Q: What is the target?

A: It is a DUF4440 domain-containing protein from Nocardia.

Q: Here is its sequence: METQGFIDEIIDFHVAVTELFAGTAPDRAGAVDALLDRFDPEFTMITPVGGVLTKAGLRNLFQDGFGKTPDLVIDITEIVPIATTATSGLVRYAEFQRAGTDAILRRSTAYFVRAEGRVLWRHLHETFADS

And here is the starting nanobody, numbered sequentially along the chain: QVQLQESGGGLVQAGGSLRLSCAASGRNLGRYNIGWFRQAPGTEREFVAAINWFLGIEYYADSVKGRFTISIDKAKNTVYLQMNSLKPEDTAVYYCAADHFLGTDVKVDYWGQGTQVTVSS

This is the structural model for those sequences.
């Protein structure tokens, strides 16, 4: 039950972010805010090349990226819960991205917390991978 | 790994336009941002513009916003910098650059050889 909520968020987030970057969300400002509401206020991320990104950095990324990739497809696979409690979860997964002739594979480890019944992204670490 | 070749520099009158090209080759171009820096004599290289190869997100220095446009032709593996409303202070050697991050990175991974842009008054 608690583990499935973390798995569902990984899938649901990537549907929502695909819609944002593809520009199929009906309201740009609303879509950016809704996507950001999935993140804990102290969220941080290690990007695939070792940079550090905060929630403020995510806002800029989503704002600047809205509608820029109309043919984006994201497939999530290899979802493996590593450690879960009633209020937290550490899960790894693979993320395959395609747009036009380009493809990127990432492997990700995400740390989630539950607050007031909601699953929030607390930390994310990603690496590039070869397919 | 990544190789970058600039072209399109030259002499242009103030108010004129010029388009620079950067032909990119190598593996995993989708992992990079490709863009432009410039350097006038006696100054440090400064960021001009960049585009995320995969997501198409564009970044511009404040000094060029509204005048310069960066774009990508993925079929030709080429990044373009359209420079409009050119000013004498735009005179510089323009370098194509590839990096994993845009506008926040201390170190650029790959550089081209540079192309001279000269804007006469």
């Amino acid at each position: 039950m608690e583990t499935q909520g973390f798995i569902d968020e990984i899938i649901d987030f990537h549907v929502a972010v695909t819609e944002l970057f593809a520009g199929t969300a009906p309201d740009r400002a609303g879509a950016v805010d809704a996507l950001l509401d999935r993140f804990d206020p102290e969220f941080t991320m290690i990007t695939p090349v070792g940079g550090v990104l905060t929630k403020a950095g995510l806002r800029n990324l989503f704002q600047d990226g809205f509608g820029k990739t109309p043919d984006l497809v994201i497939d999530i696979t290899e979802i493996v819960p590593i450690a879960t409690t009633a209020t937290s979860g550490l899960v790894r997964y693979a993320e395959f991205q395609r747009a036009g002739t380009d493809a990127i594979l990432r492997r990700s480890t995400a740390y989630f917390v539950r607050a007031e019944g909601r699953v929030l992204w607390r930390h994310l670490h990603e690496t590039f991978a070869d397919s | 790994q990544v190789q970058l070749q600039e072209s399109g520099g030259g002499l242009v009158q103030a108010g004129g336009s010029l388009r620079l090209s950067c032909a990119a080759s190598g593996r995993n171009l989708g992992r990079y941002n490709i863009g432009w820096f410039r350097q006038a004599p006696g100054t440090e290289r400064e960021f001009v513009a960049a585009i995320n190869w995969f997501l198409g997100i564009e970044y511009y220095a404040d000094s060029v916003k509204g005048r310069f446009t960066i774009s990508i032709d993925k079929a030709k593996n080429t990044v373009y910098l359209q420079m409009n409303s050119l000013k004498p202070e735009d005179t510089a050697v323009y370098y194509c650059a590839a990096d994993h991050f845009l506008g926040t990175d201390v170190k650029v991974d790959y550089w081209g050889q540079g192309t001279q842009v000269t804007v006469s008054s």

Where is the site?

A: It spans the target's helices, strands and loops, around V49, D64 to L72, Q97 to I104, and F128 to D130. All structures and outcomes here are predictions, untested by experiment.

Q: What do the binder substitutions F54L and F101R do to the strength of the complex?

A: They are predicted to weaken it. F54 in CDR2 originally rests against target L72, Q97 to A99 and D102 to I104, and F101 in CDR3 against target V49 and G51. Losing either ring could matter, but the mutant has no reliable pose.

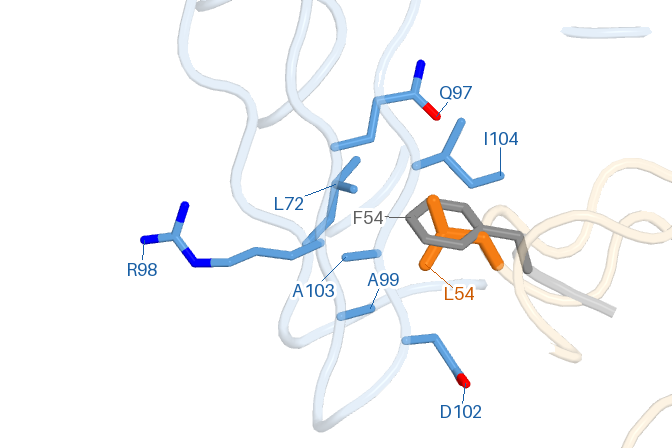
F54L beside target L72, Q97 and I104, with the old side chain gray, the new orange and the target blue. Dashes in these pictures mark polar contacts in a single prediction; the text counts only contacts that most of the models share.

Q: Would I be glad or sorry to order I57L with F101Y?

A: Probably sorry, as predicted binding worsens. I57 in CDR2 lies against target D64 and G65. Leucine branches differently and tyrosine adds a hydroxyl, but their placement is uncertain.

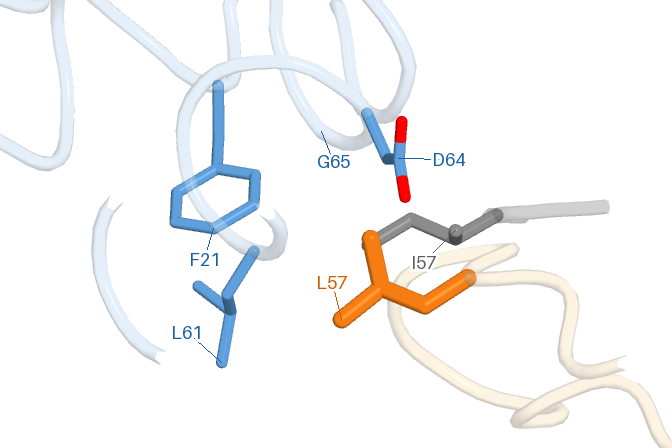
I57L near target F21, L61, D64 and G65.

Q: Would the R31F and F101S mutant outcompete the starting design?

A: No, it is expected to lose. R31 in CDR1 touches target F128, hydrogen-bonds to the A129 backbone and forms a salt bridge with D130. Phenylalanine cannot supply those polar bonds, and serine offers little packing surface. The new pose is unresolved.

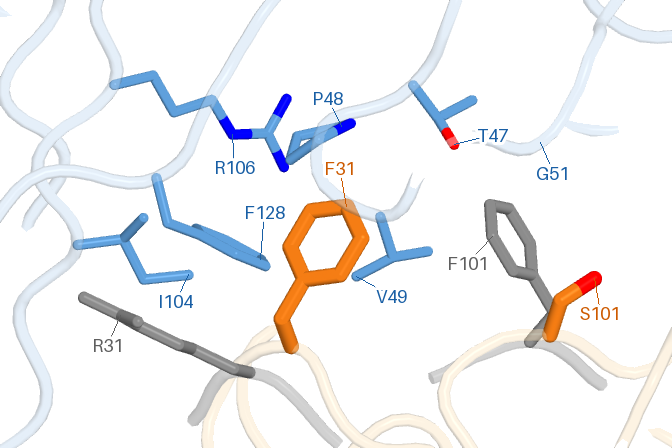
R31F and F101S overlaid on the earlier pose, near target V49, G51 and F128.

Q: What happens to binding with G30P and E58K?

A: Modelled binding gets weaker, with no dependable pose. G30 in CDR1 grazes target I104, and E58 in CDR2 grazes target K68. Proline may strain the loop, and lysine may repel K68.

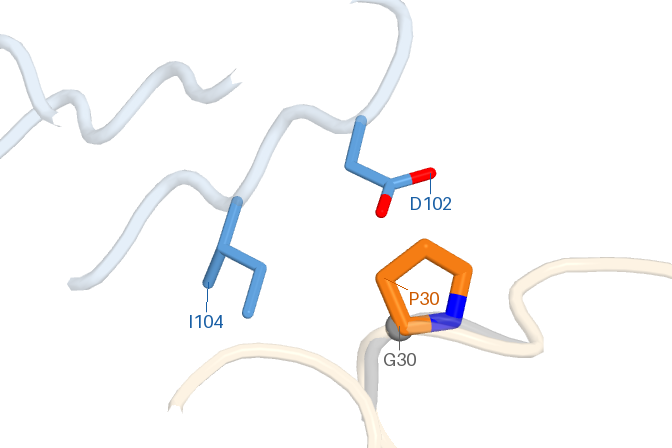
G30P beside target D102 and I104.

Q: How do Y59L and F101Y affect the thermodynamic favourability of binding?

A: It is predicted to go down. Y59 in CDR2 has no lasting target contact, while the binder's F101 again gains a hydroxyl. The mutant cannot be placed confidently, leaving the cause open.

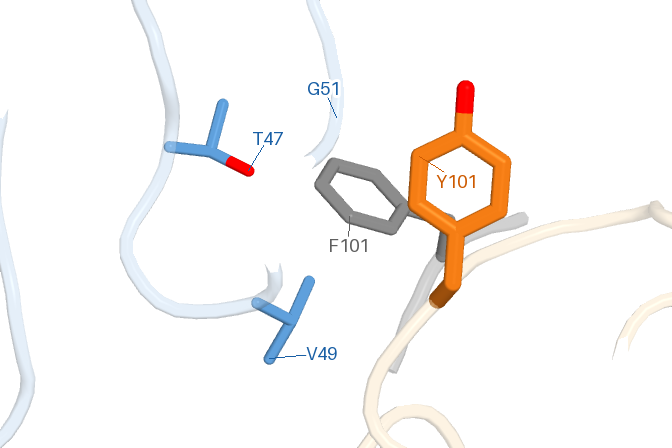
F101Y near target T47, V49 and G51.

Q: With I57E and F101N, does the binder become more or less sticky?

A: Less sticky, by prediction. Hydrophobic side chains facing target D64 and V49 turn polar, and glutamate may repel D64, though no trustworthy pose confirms this.

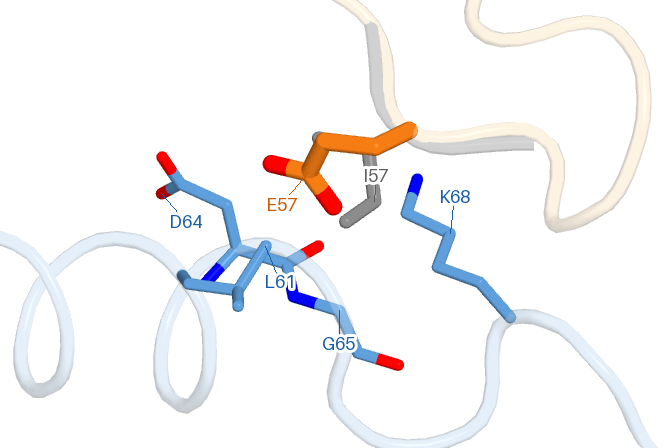
I57E overlaid on the earlier pose, near target D64, G65 and K68.

Q: What do T104D and K107R do to the strength of the complex?

A: They greatly strengthen it in the prediction, making this the best design so far. Neither CDR3 position had a steady contact. Now binder R107 brushes target V49 while binder F101 stops packing there, so the contacts do not explain the gain.

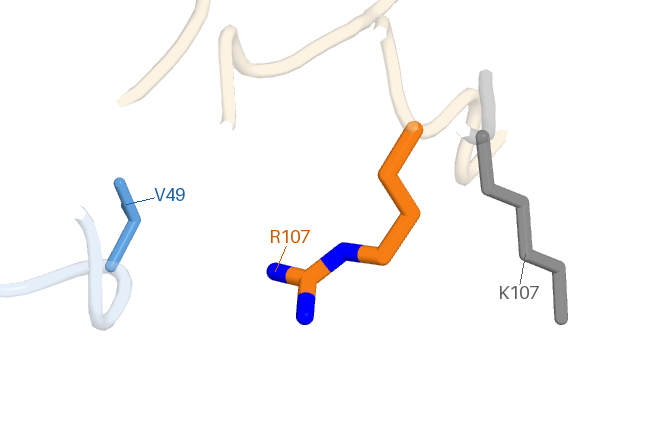
K107R beside target V49.

Q: Building on that, would I be glad or sorry to order F54M with L102R?

A: Probably sorry, as computed binding is far worse. Methionine loses the ring's contacts with target L72, Q97 and R98, while CDR3 position 102 still meets target V49. New contacts from binder I57 and E58 to target L61 and K68, respectively, apparently cannot compensate.

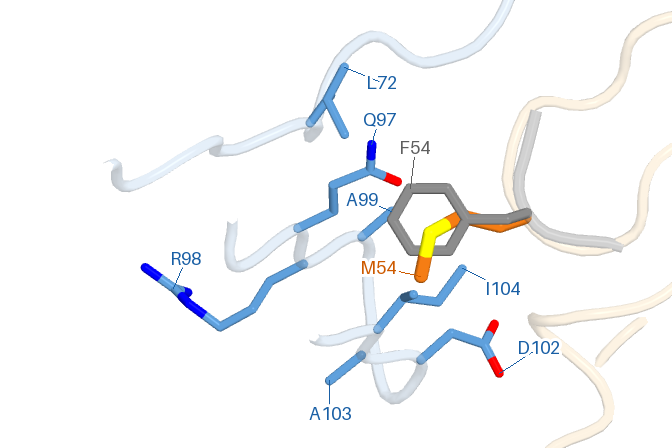
F54M among target L72, Q97, R98 and I104.

Q: Would W53F with L55R outcompete the best design so far?

A: No, it is expected to lose heavily. In CDR2, F53 still touches target D102 but lacks tryptophan's hydrogen bond. Binder R55 keeps the backbone bond to target T69, touches F21 and hydrogen-bonds to Q97, yet approaches target R106, which may repel it.

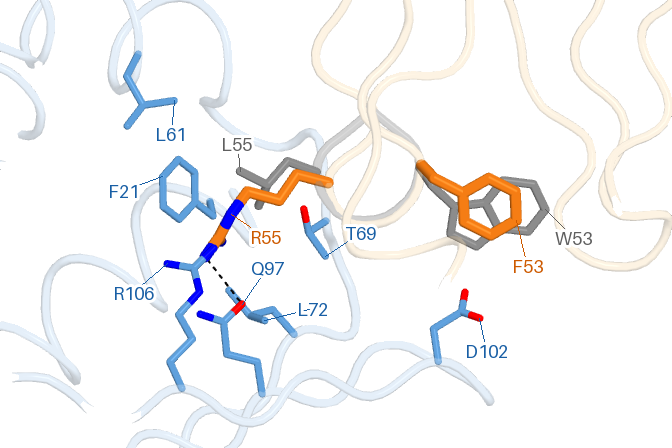
W53F and L55R near target T69, Q97, D102 and R106.

Q: What happens if we go with G30A and E58D?

A: Predicted binding improves, and both are kept. Alanine packs against target D102 and I104, where glycine only skimmed I104. The shorter aspartate turns a glancing contact with target K68 into a salt bridge, and binder I57 also reaches K68. Either substitution could be responsible.

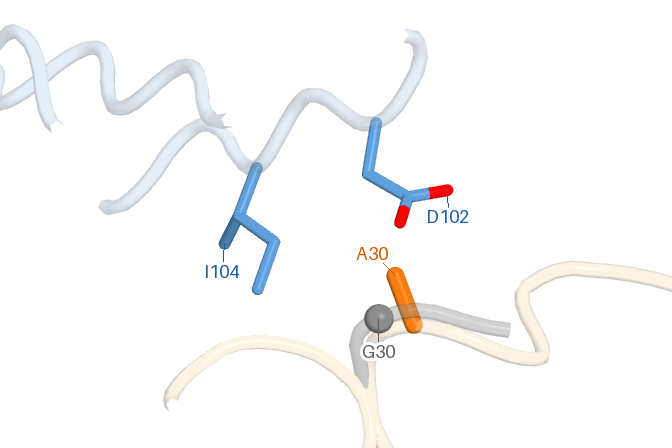
G30A beside target D102 and I104.

Q: How do G56K and H100I affect the favourability of binding?

A: Computed favourability goes down. CDR2 position 56 only grazes target K68 either way. In CDR3, isoleucine loses histidine's packing against target V49. Binder Y32 picks up V49, but binder I57 leaves K68, so lost packing may be the cost.

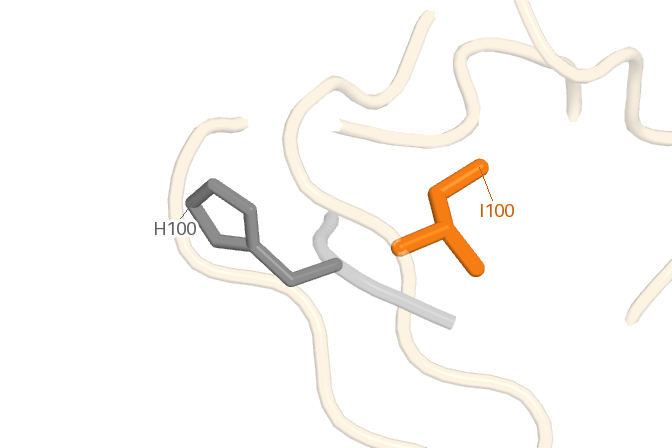
H100I, with the old binder overlaid on the new pose and no target residue close enough to draw.

Q: With D99L and D105E, does the binder become more or less sticky?

A: Stickier, by prediction, and both carry forward. Neither CDR3 position holds a target contact before or after. Binder L102 regains packing against target V49, perhaps through a change in loop shape.

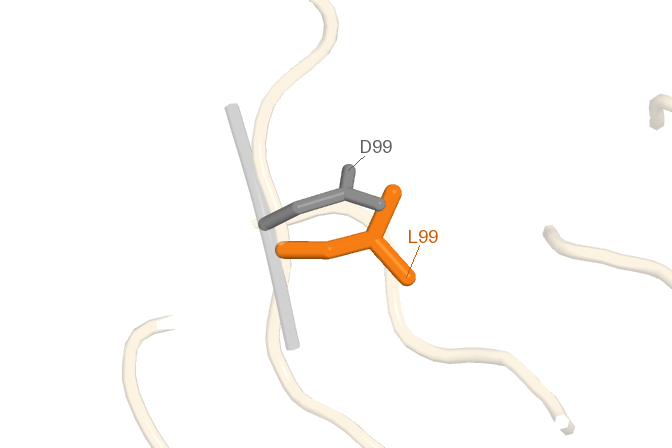
D99L, with no target residue close enough to draw.

Q: What do R31F and W53H do to the strength of the complex?

A: They are predicted to weaken it sharply, leaving no reliable pose. The likely cost is removing arginine's bonds to target A129 and D130 while disturbing tryptophan's bond to target D102.

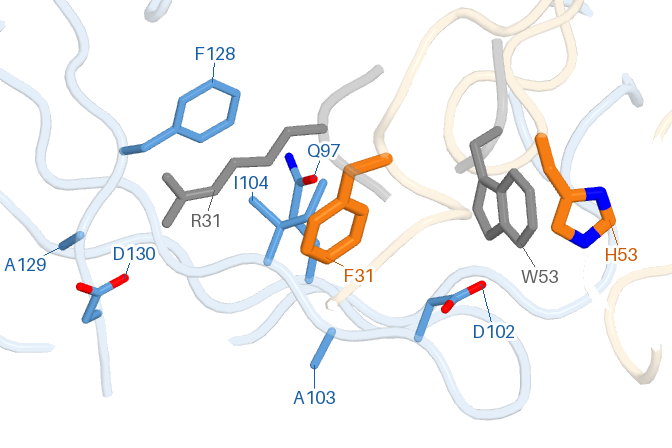
R31F and W53H overlaid on the earlier pose, near target D102, A129 and D130.

Q: Would I be glad or sorry to order G56V with L99G?

A: Probably sorry, as modelled binding worsens. Binder position 56 still skims target K68, and binder position 99 still lacks a steady partner, so the contacts offer no explanation.

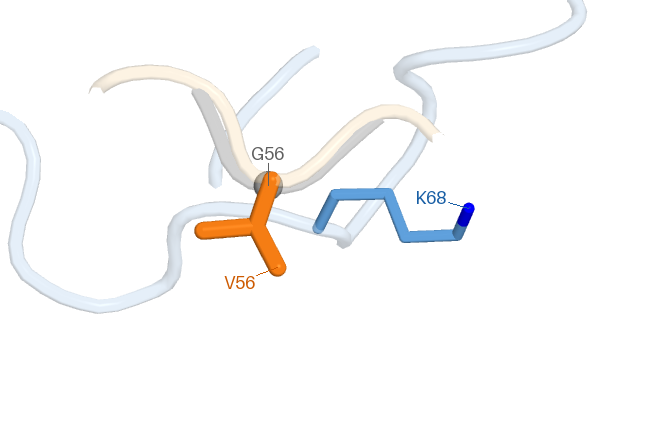
G56V beside target K68.

Q: Would F54Y with L102I outcompete the best design so far?

A: No, it is expected to lose by a wide margin. Tyrosine keeps the ring's contacts and adds a hydrogen bond to the target's R98 backbone. However, binder I102 only brushes target V49 to G51, and binder I57 loses target K68. Looser packing may outweigh the added bond.

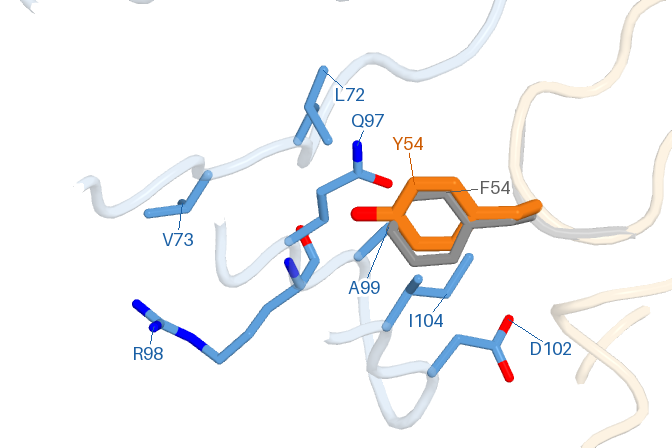
F54Y among target L72, Q97, R98 and I104.

Q: What happens to binding with I57E and R107S?

A: It gets much weaker in the prediction. Glutamate trades target G65 and K68 for L61 and stays against D64, where like charges may clash. Serine loses arginine's light touch on target V49.

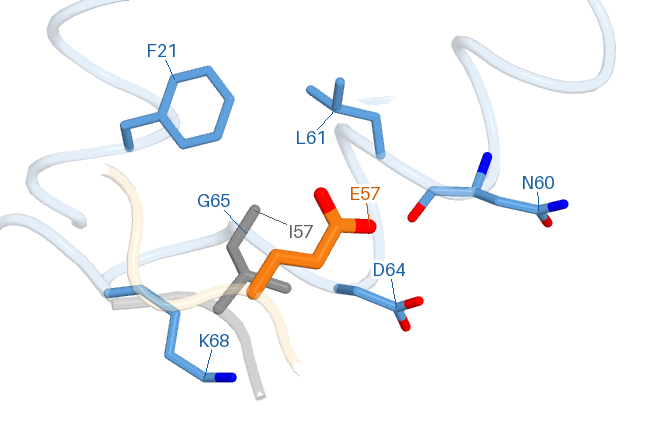
I57E near target L61, D64, G65 and K68.

Q: How do F54W and G56W affect the favourability of binding?

A: It is predicted to drop steeply. Tryptophans may be too bulky for the phenylalanine's niche by target Q97 and the glycine's spot by target K68, but the pose is uncertain.

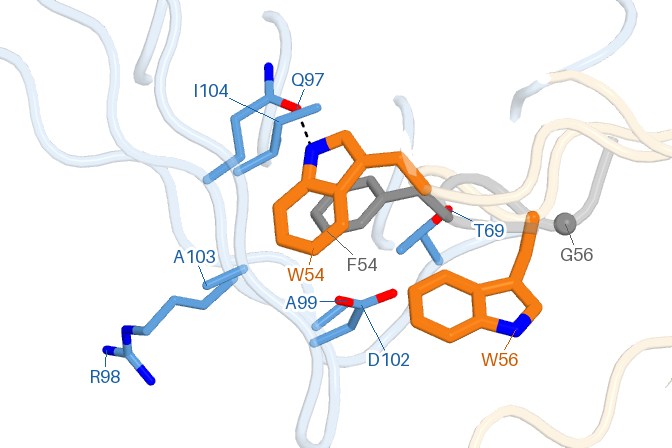
F54W and G56W near target T69, Q97 and I104.

Q: Which design comes out best overall?

A: The one carrying G30A, E58D, D99L, T104D, D105E and K107R. It has a confidently modelled interface and is predicted to bind far better than the start.

Its sequence is: QVQLQESGGGLVQAGGSLRLSCAASGRNLARYNIGWFRQAPGTEREFVAAINWFLGIDYYADSVKGRFTISIDKAKNTVYLQMNSLKPEDTAVYYCAALHFLGDEVRVDYWGQGTQVTVSS

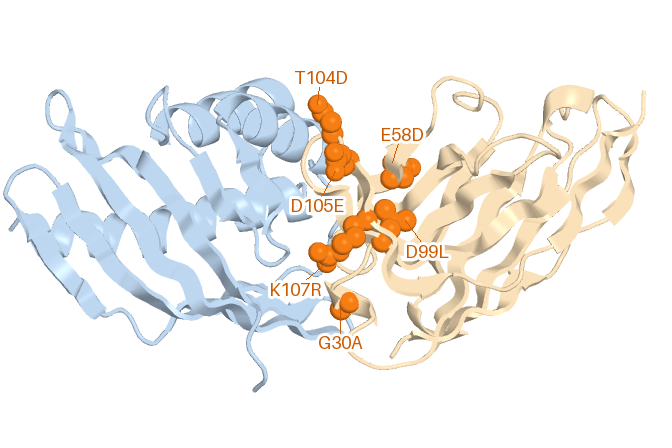
The final complex, with the target pale blue, the binder pale orange and the changed side chains as orange spheres.

Q: What does this target want from a binder?

A: The predictions favour phenylalanine at binder position 54, against target L72 and the Q97 to I104 stretch, with small A30 nearby. Polar links surround it: binder R31 to target A129 and D130, binder W53 and framework K74 to target D102, the binder's L55 backbone to target T69, and binder D58 to target K68. Hydrophobic binder I57 covers target D64, G65 and K68, while binder H100 and L102 cover target V49. In CDR3, they also favour D104 with R107 and L99 with E105, despite little direct contact.

They disfavour mutants that replace the binder's R31, W53, F54 or F101, enlarge its G56, or put like charges beside target D64, K68 or R106. Because every substitution comes paired with another, each single-position preference remains an inference.